Interviewer: The target is an N-acetyltransferase domain-containing protein from Pedobacter: MKIIQSSTINPVQKKAIHDLWNQEYPAKLKHGELNDLDDYLSGLADVEYHLLTSPSEEVVGWALRFTRNNQPWFAVVIDSNLHGQGHGRRLLDEMKKHTAELNGWVIDHNKDLKENGEYYRSPLGFYLKNEFIILPETRLELEKMSAVAIRWVNKK

The starting nanobody, numbered sequentially along its chain, is: QVQLVESGGGSVQAGGSLRLSCAASGSTYSLDPMAWFRQAPGKGREGVAVIDNNKRYGDAVKGRFTISQDNAKNTLYLQMNSLKPEDTAMYYCAAGLSVVMLPRRFDPSNYKYWGQGTQVTVSS

Backbone model:
């Protein structure tokens, strides 16, 4: 599988990002329409995409990095059928090459259901194994979401 | 503690203008996105305008309202021109955290912080 880095995406890639988002995140966080994703992405500063592609060029995972308040923020989504194969670490390693830090929000519980009826499993353990730290006093608490901030800093 | 305090509401005749302000304080994070919502009696909260790296407007106010931000003063503004009686509502300042998992900018459930609101009344 290959990783494609780009500051722009085409309509096929955008559809794939939209579909993986709705498939892999909790159902209550689902995008409604493809235009909702366009609207969201148009509001991001300095956006960079890292797309994990199959040999047939199907997008099966993505990472998004953007600037917020002069700090780099990110998210990663991979097709759950491909979990546990090192693809998440590959996407993180590509993003780490381009920045001195990465900040993200992580749902730190397993209680939310995905569209397919399976539970969304917290990726917190994966990020801890990849040298992220938890910022335990930095939480996002909304009716539809409970999450903690995580951070990675390049020590080199 | 994050606090959002609106000001600049009041009564105005149709065709008039008002400028709303929202002073933000107490955040250790920059608030992004920021937005104006409104609620008329007996109705749900309606998205008016959103600002992040871009500016977006609800269909009912496009071309009449302008959202802007002064980051040096931590202040959000809404310039409201050509006001109509249908613009009569309580106007709320809202602020979010830019969370990838909460994508819809006009969804009030995606905003963590809210002001108490300022009333705008437009008479015909």
């Amino acid at each position: 599988m290959k990783i494609i880095q780009s500051s722009t995406i085409n309509p096929v890639q955008k559809k794939a990002i939209h579909d993986l988002w709705n498939q892999e995140y909790p159902a209550k966080l689902k995008h409604g329409e493809l235009n909702d994703l366009d609207d969201y992405l148009s509001g991001l500063a300095d956006v960079e995409y890292h797309l994990l592609t199959s040999p047939s060029e199907e997008v099966v995972g993505w990472a998004l990095r953007f600037t917020r308040n002069n700090q780099p923020w990110f998210a990663v989504v991979i097709d759950s059928n491909l979990h546990g194969q090192g693809h998440g670490r590959r996407l993180l390693d590509e993003m780490k090459k381009h920045t001195a830090e990465l900040n993200g929000w992580v749902i730190d519980h397993n209680k939310d259901l995905k569209e397919n009826g399976e539970y969304y499993r917290s990726p917190l353990g994966f990020y801890l194994k990849n040298e992220f730290i938890i910022l335990p006093e930095t939480r996002l608490e909304l009716e539809k979401m409970s999450a903690v901030a995580i951070r990675w800093v390049n020590k080199k | 503690q994050v606090q959002l305090v609106e000001s600049g509401g009041g009564s105005v005749q149709a065709g008039g203008s008002l400028r709303l302000s929202c002073a933000a304080s107490g955040s250790t994070y920059s608030l992004d996105p920021m937005a104006w919502f409104r609620q008329a009696p007996g109705k749900g909260r309606e998205g008016v305008a959103v600002i992040d790296n871009n500016k977006r407007y609800g269909d009912a106010v496009k071309g009449r309202f302008t959202i802007s931000q002064d980051n040096a003063k931590n202040t959000l503004y809404l310039q409201m021109n050509s006001l109509k009686p249908e613009d009569t509502a309580m106007y709320y300042c809202a602020a979010g955290l830019s969370v990838v998992m909460l994508p819809r900018r006009f969804d009030p459930s995606n905003y963590k912080y809210w002001g108490q609101g300022t009333q705008v009344t437009v008479s015909s």

Designer: All structures and effects here come from computation on the modelled interface, not from experiment.

Interviewer: What do V100A, R105Y and K112Q do together in the binder's CDR3?

Designer: V100 rests against target W21, Y40, F66 and A75, R105 against Y40, and K112 against L140 and the R139 backbone. Predicted affinity is about unchanged, so the start remains the reference. Alanine keeps only target Y40, while tyrosine adds D39 and glutamine hydrogen-bonds to the E141 backbone. Gains and losses may cancel.

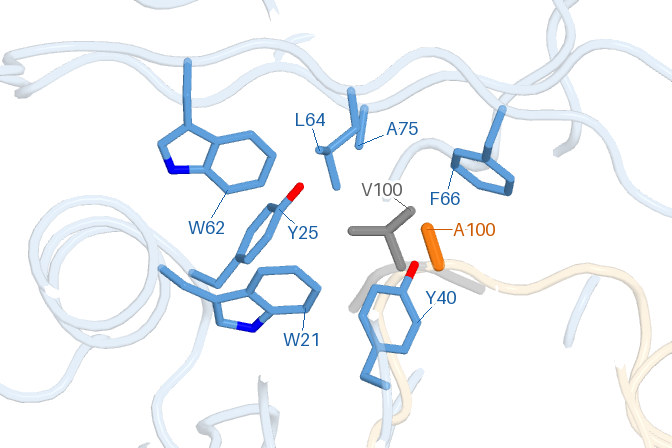
V100A near target W21, Y40 and F66, with the old side chain gray, the new one orange and target residues blue. Throughout, dashed lines are the polar contacts of just the one model drawn; the text counts only contacts that most of the models share.

Interviewer: What about P103F with R105Y?

Designer: These CDR3 residues touch target H31 and Y40, respectively. The pair is predicted to bind worse. Both new rings lie against target Y40, while binder M101 loses target W105 and binder R104 loses target D36. Replacing the rigid proline may reshape the loop.

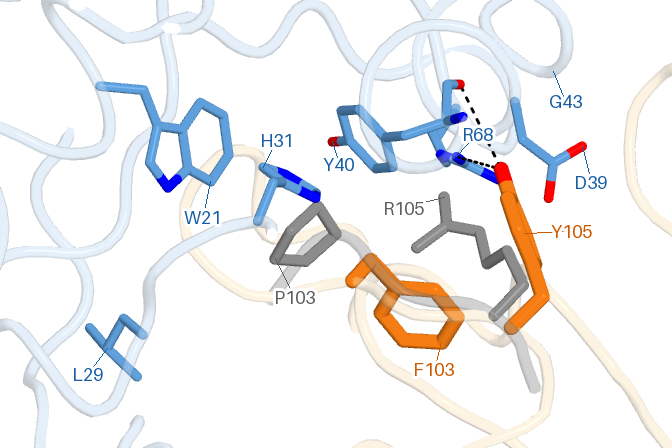
P103F and R105Y near target H31, D39 and Y40.

Interviewer: And V100M, R105K and D107W?

Designer: V100 occupies its largely aromatic pocket, R105 touches target Y40, and D107, also in CDR3, forms a salt bridge with target K144. Predicted affinity is lower. Methionine makes only a backbone hydrogen bond to target Y40, lysine hardly reaches the target, and tryptophan touches K144 without pairing its charge. Any of these losses could matter.

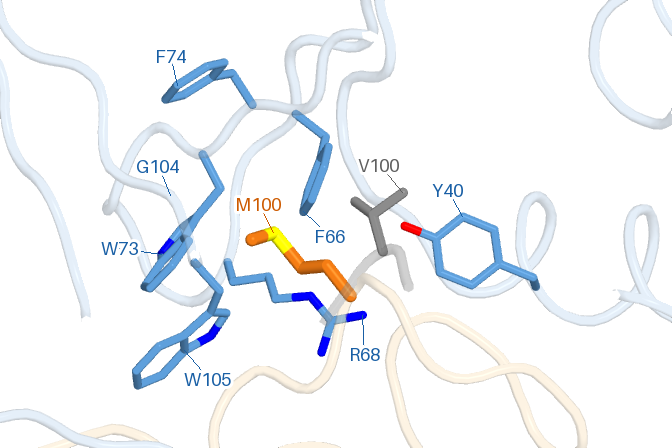
V100M near target Y40, F66 and W73.

Interviewer: How does a round with D32H, G96A and Y111A go?

Designer: D32 in CDR1 grazes target R68. In CDR3, G96 has no steady contact and Y111 only brushes target L142. The variant is predicted to bind far worse, with no reliable placement on the target. Such sparse contacts don't explain that; these residues may support the loops' shape.

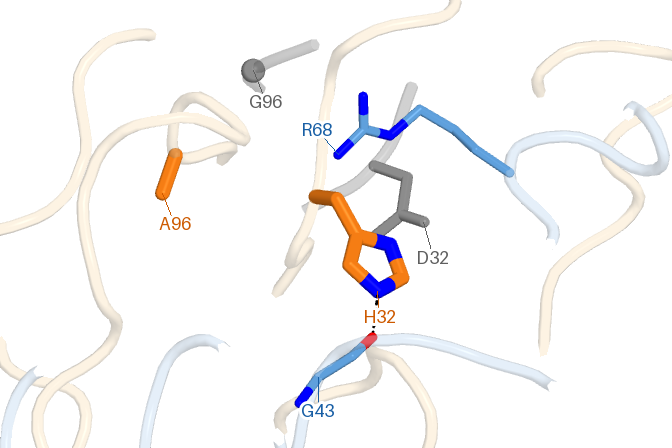
D32H and G96A with target G43 and R68.

Interviewer: Suppose D52E accompanies R105Y?

Designer: D52, in CDR2, sits against target G43, and R105 against Y40. Predicted affinity is far lower, and the complex is too uncertain to read contacts from. The cause is unclear, and neither substitution can be blamed alone.

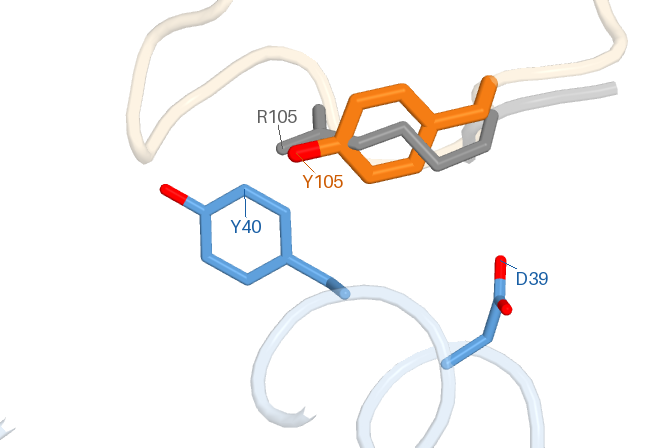
R105Y beside target D39 and Y40.

Interviewer: What if R105Y's partner is S98T?

Designer: S98, in CDR3, touches target R68, and R105 again starts on Y40. This one is predicted to bind worse. Tyrosine gains a hydrogen bond to target R68, but threonine only skims that residue, and binder M101 and K112 lose their packing on target W105 and L140. The added methyl may shift the loop.

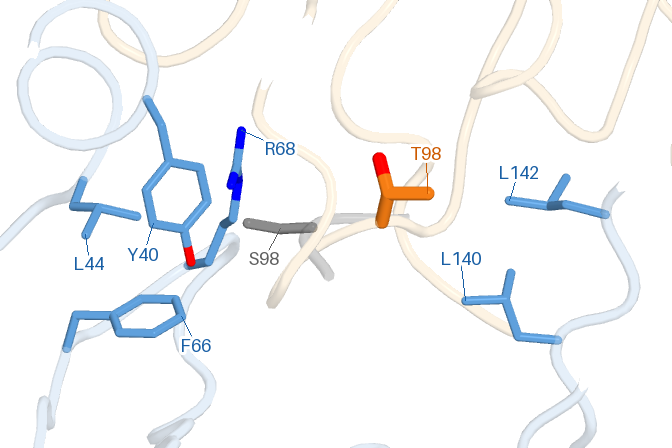
S98T near target F66, R68 and L142.

Interviewer: And R105Y with N54F?

Designer: Alongside R105's contact with target Y40, N54 in CDR2 hydrogen-bonds to target S42. Predicted affinity is much lower, with no dependable binding arrangement. Phenylalanine cannot make that hydrogen bond, a plausible cause, though it isn't tested alone.

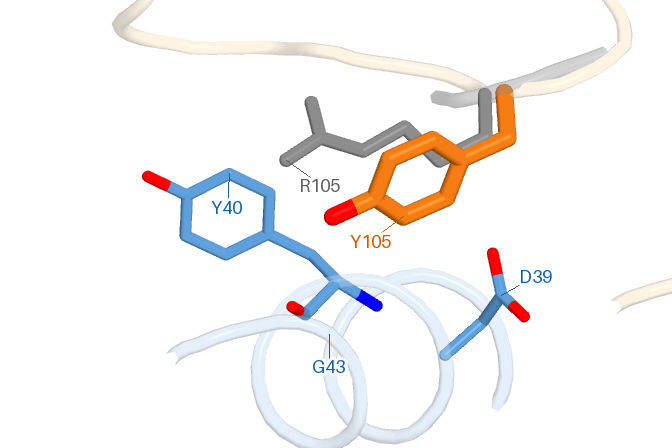
R105Y near target D39, Y40 and G43, with the variant laid onto the earlier design's pose.

Interviewer: What happens with V100P and L102K in CDR3?

Designer: V100 sits among the target's aromatic rings, and L102 lies against target L142 and M145. The design is predicted to bind far worse and finds no convincing position. Proline constrains the backbone and lysine brings charge to a greasy patch, so either could be responsible.

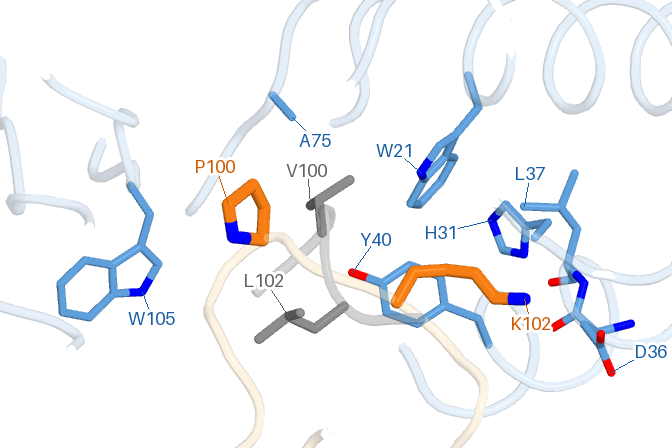
V100P and L102K near target W21, H31 and Y40, with the variant laid onto the earlier design's pose.

Interviewer: How about N53M, L97D and K112Y?

Designer: N53 in CDR2 contacts target G43, L44 and A45, hydrogen-bonding to the first two backbones. L97 in CDR3 leans on target W105 and L140, and K112 touches L140 and R139. Predicted affinity is far lower, and no trustworthy complex emerges. Losing a polar group at 53 and placing a charge against hydrophobic residues at 97 are both suspects.

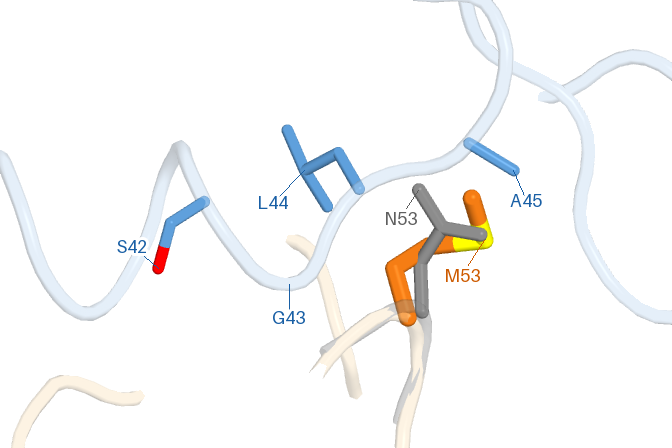
N53M beside target S42, G43, L44 and A45.

Interviewer: What comes of V99T, R105Y and K112Q?

Designer: V99 in CDR3 nestles against target W105, L140 and M145, while R105 touches Y40 and K112 touches R139 and L140. The combination is predicted to bind better and becomes the reference. T99 keeps target W105 and L140, and its backbone hydrogen-bonds to R68. Y105 spans target D39 and Y40, and Q112 bonds to the R139 and E141 backbones. Those two substitutions also appear in the neutral first round, so the difference lies in gaining T99, keeping V100, or both.

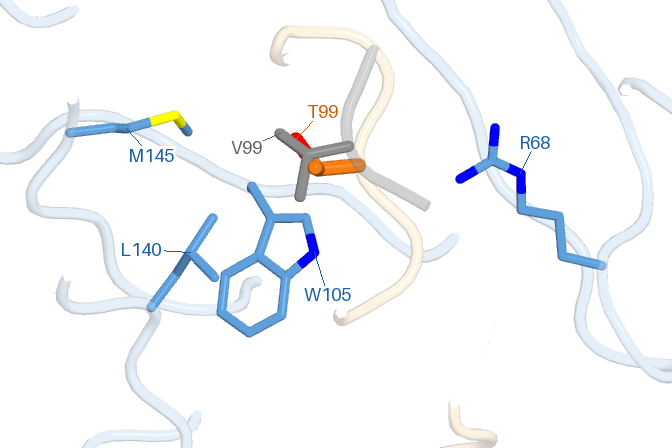
V99T among target R68, W105, L140 and M145.

Interviewer: From that reference, what do S98P and Q112L do?

Designer: S98 now touches target R68 and W73 and has a backbone hydrogen bond to target W105; Q112 holds its two backbone bonds. Predicted affinity is lower. Proline keeps serine's contacts and adds target F66, but leucine only packs against L140 and L142. Losing glutamine's hydrogen bonds to the strand is a likely cost.

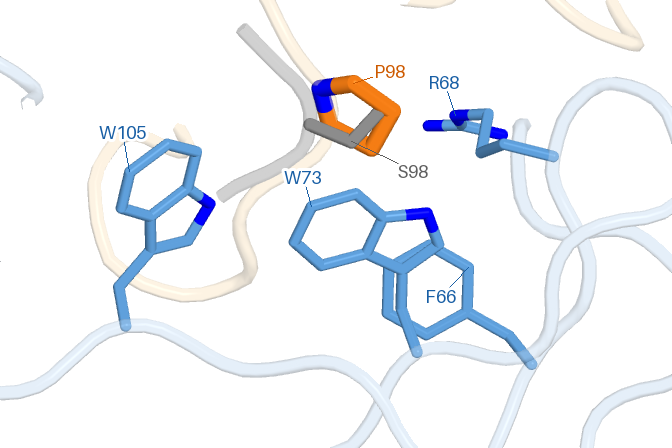
S98P near target F66, R68, W73 and W105.

Interviewer: And D32Y with L102I?

Designer: D32 lies against target R68, and L102 against target L142. Together they are predicted to bind worse. Tyrosine keeps target R68 and bonds to the G43 backbone, but isoleucine leaves L142 and merely grazes W21. Losing the negative charge near arginine, or leucine's fit, could explain it.

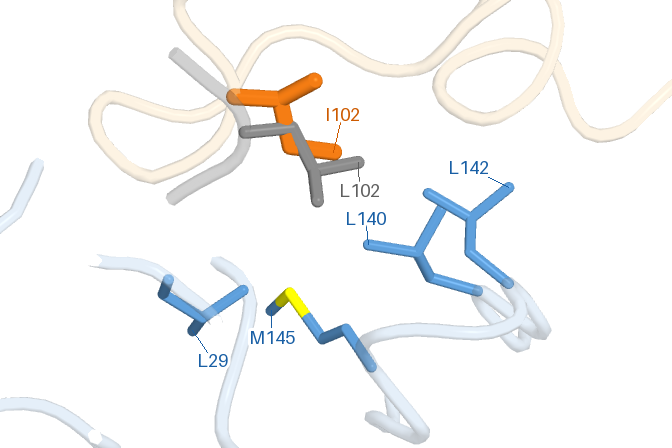
L102I near target L29, L140, L142 and M145.

Interviewer: What about N53L and Q112I?

Designer: N53 hydrogen-bonds to the backbone of target G43 and L44, and Q112 to that of R139 and E141. Predicted affinity is far lower, with no credible docked structure. Neither new side chain can hydrogen-bond, so two anchors probably weaken at once.

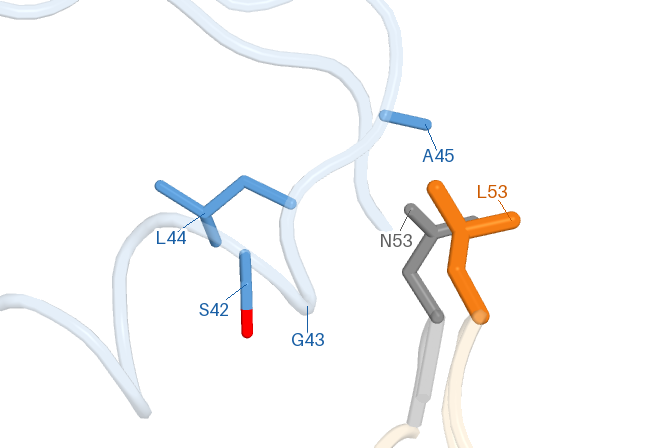
N53L beside target S42, G43, L44 and A45.

Interviewer: And L31I with N53T?

Designer: L31 in CDR1 scarcely reaches target N69, and N53 lies along target G43 to A45. Predicted affinity is higher, making this the reference. I31's backbone hydrogen-bonds to target N69. T53 gives up L44 and A45 but still bonds to the G43 backbone, and binder S98 and V100 gain hydrogen bonds to target R68 and W21. A small polar residue may suit 53 better than methionine or leucine, though the credit is shared with I31.

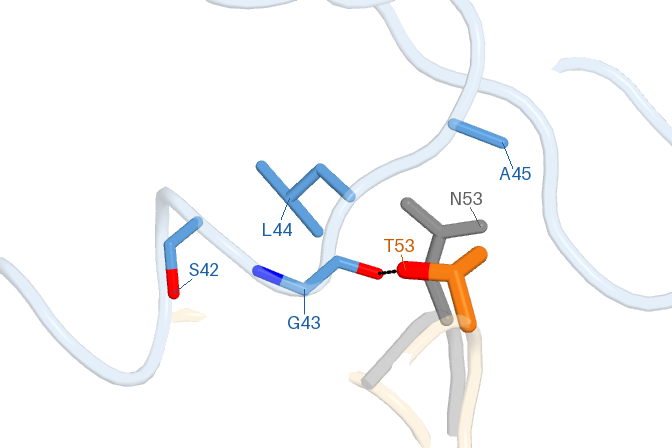
N53T beside target S42, G43, L44 and A45.

Interviewer: How do D32Y and T99L fare?

Designer: D32 now forms a salt bridge with target R68, and T99 touches target W105. The variant is predicted to bind far worse. Tyrosine moves to target N69, leucine makes only a backbone bond to Y40, and binder T53 and L97 lose target G43 and W105. The lost charge pair and the extra bulk may displace the loops.

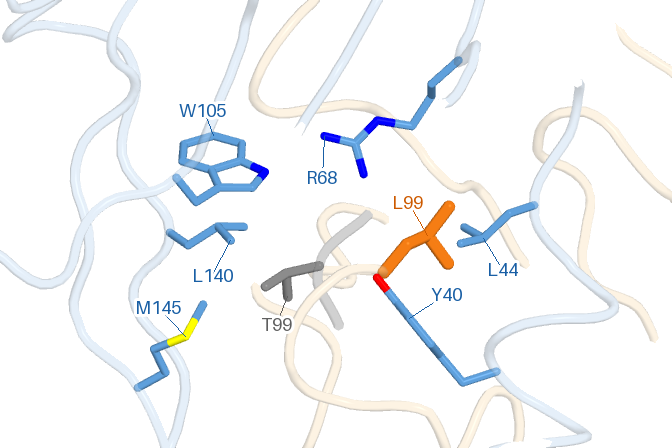
T99L near target Y40, R68 and W105.

Interviewer: What about D52E with L97Y?

Designer: D52 touches target G43, and L97 touches target W105 and L140. This pair is predicted to bind better and becomes the reference. The longer glutamate reaches target R68 for a salt bridge, and tyrosine lays a ring against leucine's former partners. Either could help. D52E also appears in a far worse variant earlier, so its effect probably depends on the surrounding residues.

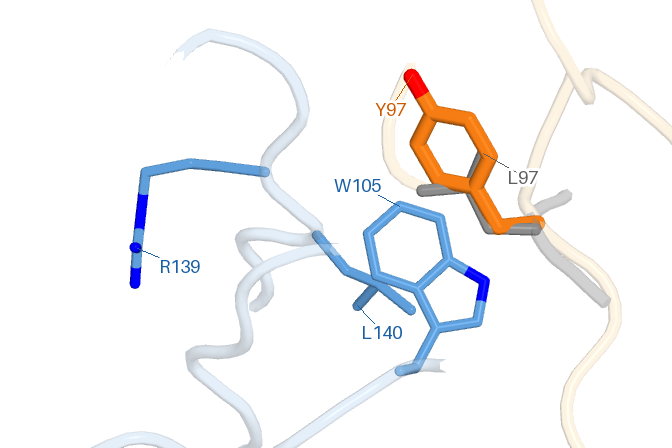
L97Y near target W105, R139 and L140.

Interviewer: Which design is best overall?

Designer: That one, carrying L31I, D52E, N53T, L97Y, V99T, R105Y and K112Q. It is predicted to bind far better than the start, with a confidently modelled interface: QVQLVESGGGSVQAGGSLRLSCAASGSTYSIDPMAWFRQAPGKGREGVAVIETNKRYGDAVKGRFTISQDNAKNTLYLQMNSLKPEDTAMYYCAAGYSTVMLPRYFDPSNYQYWGQGTQVTVSS

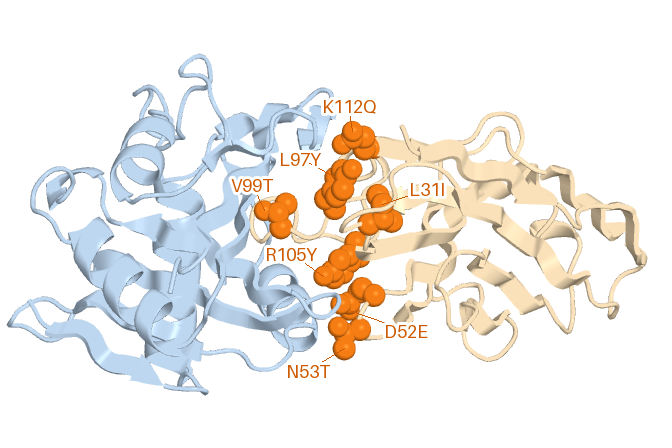
The whole final complex, with the target pale blue, the binder pale orange and side chains that differ from the start as orange spheres.

Interviewer: So what does this target want from a binder?

Designer: The predictions favor a hydrophobic CDR3 center: V100 against target Y25, Y40 and W62, M101 against L29, W105 and M145, and L102 against L140, L142 and M145. Flanking it, binder Y97 covers target W105 and L140, and binder Y105 covers Y40. Small residues seem to suit 98 and 99, with proline kept at 103.

Around that center, they favor matched charges: binder D32 and E52 with target R68, binder R56 with target D39, and binder D107 with target K144. Hydrogen bonds tie binder T53 and N54 to target G43 and S42, and binder Q112 to the strand at R139 and E141.

They disfavor variants with hydrophobic side chains at 53, 54 or 112, charges at 97 or 102, rings at 32, or extra bulk at 99 or 100. Every round combines substitutions, so each single-position preference remains an inference.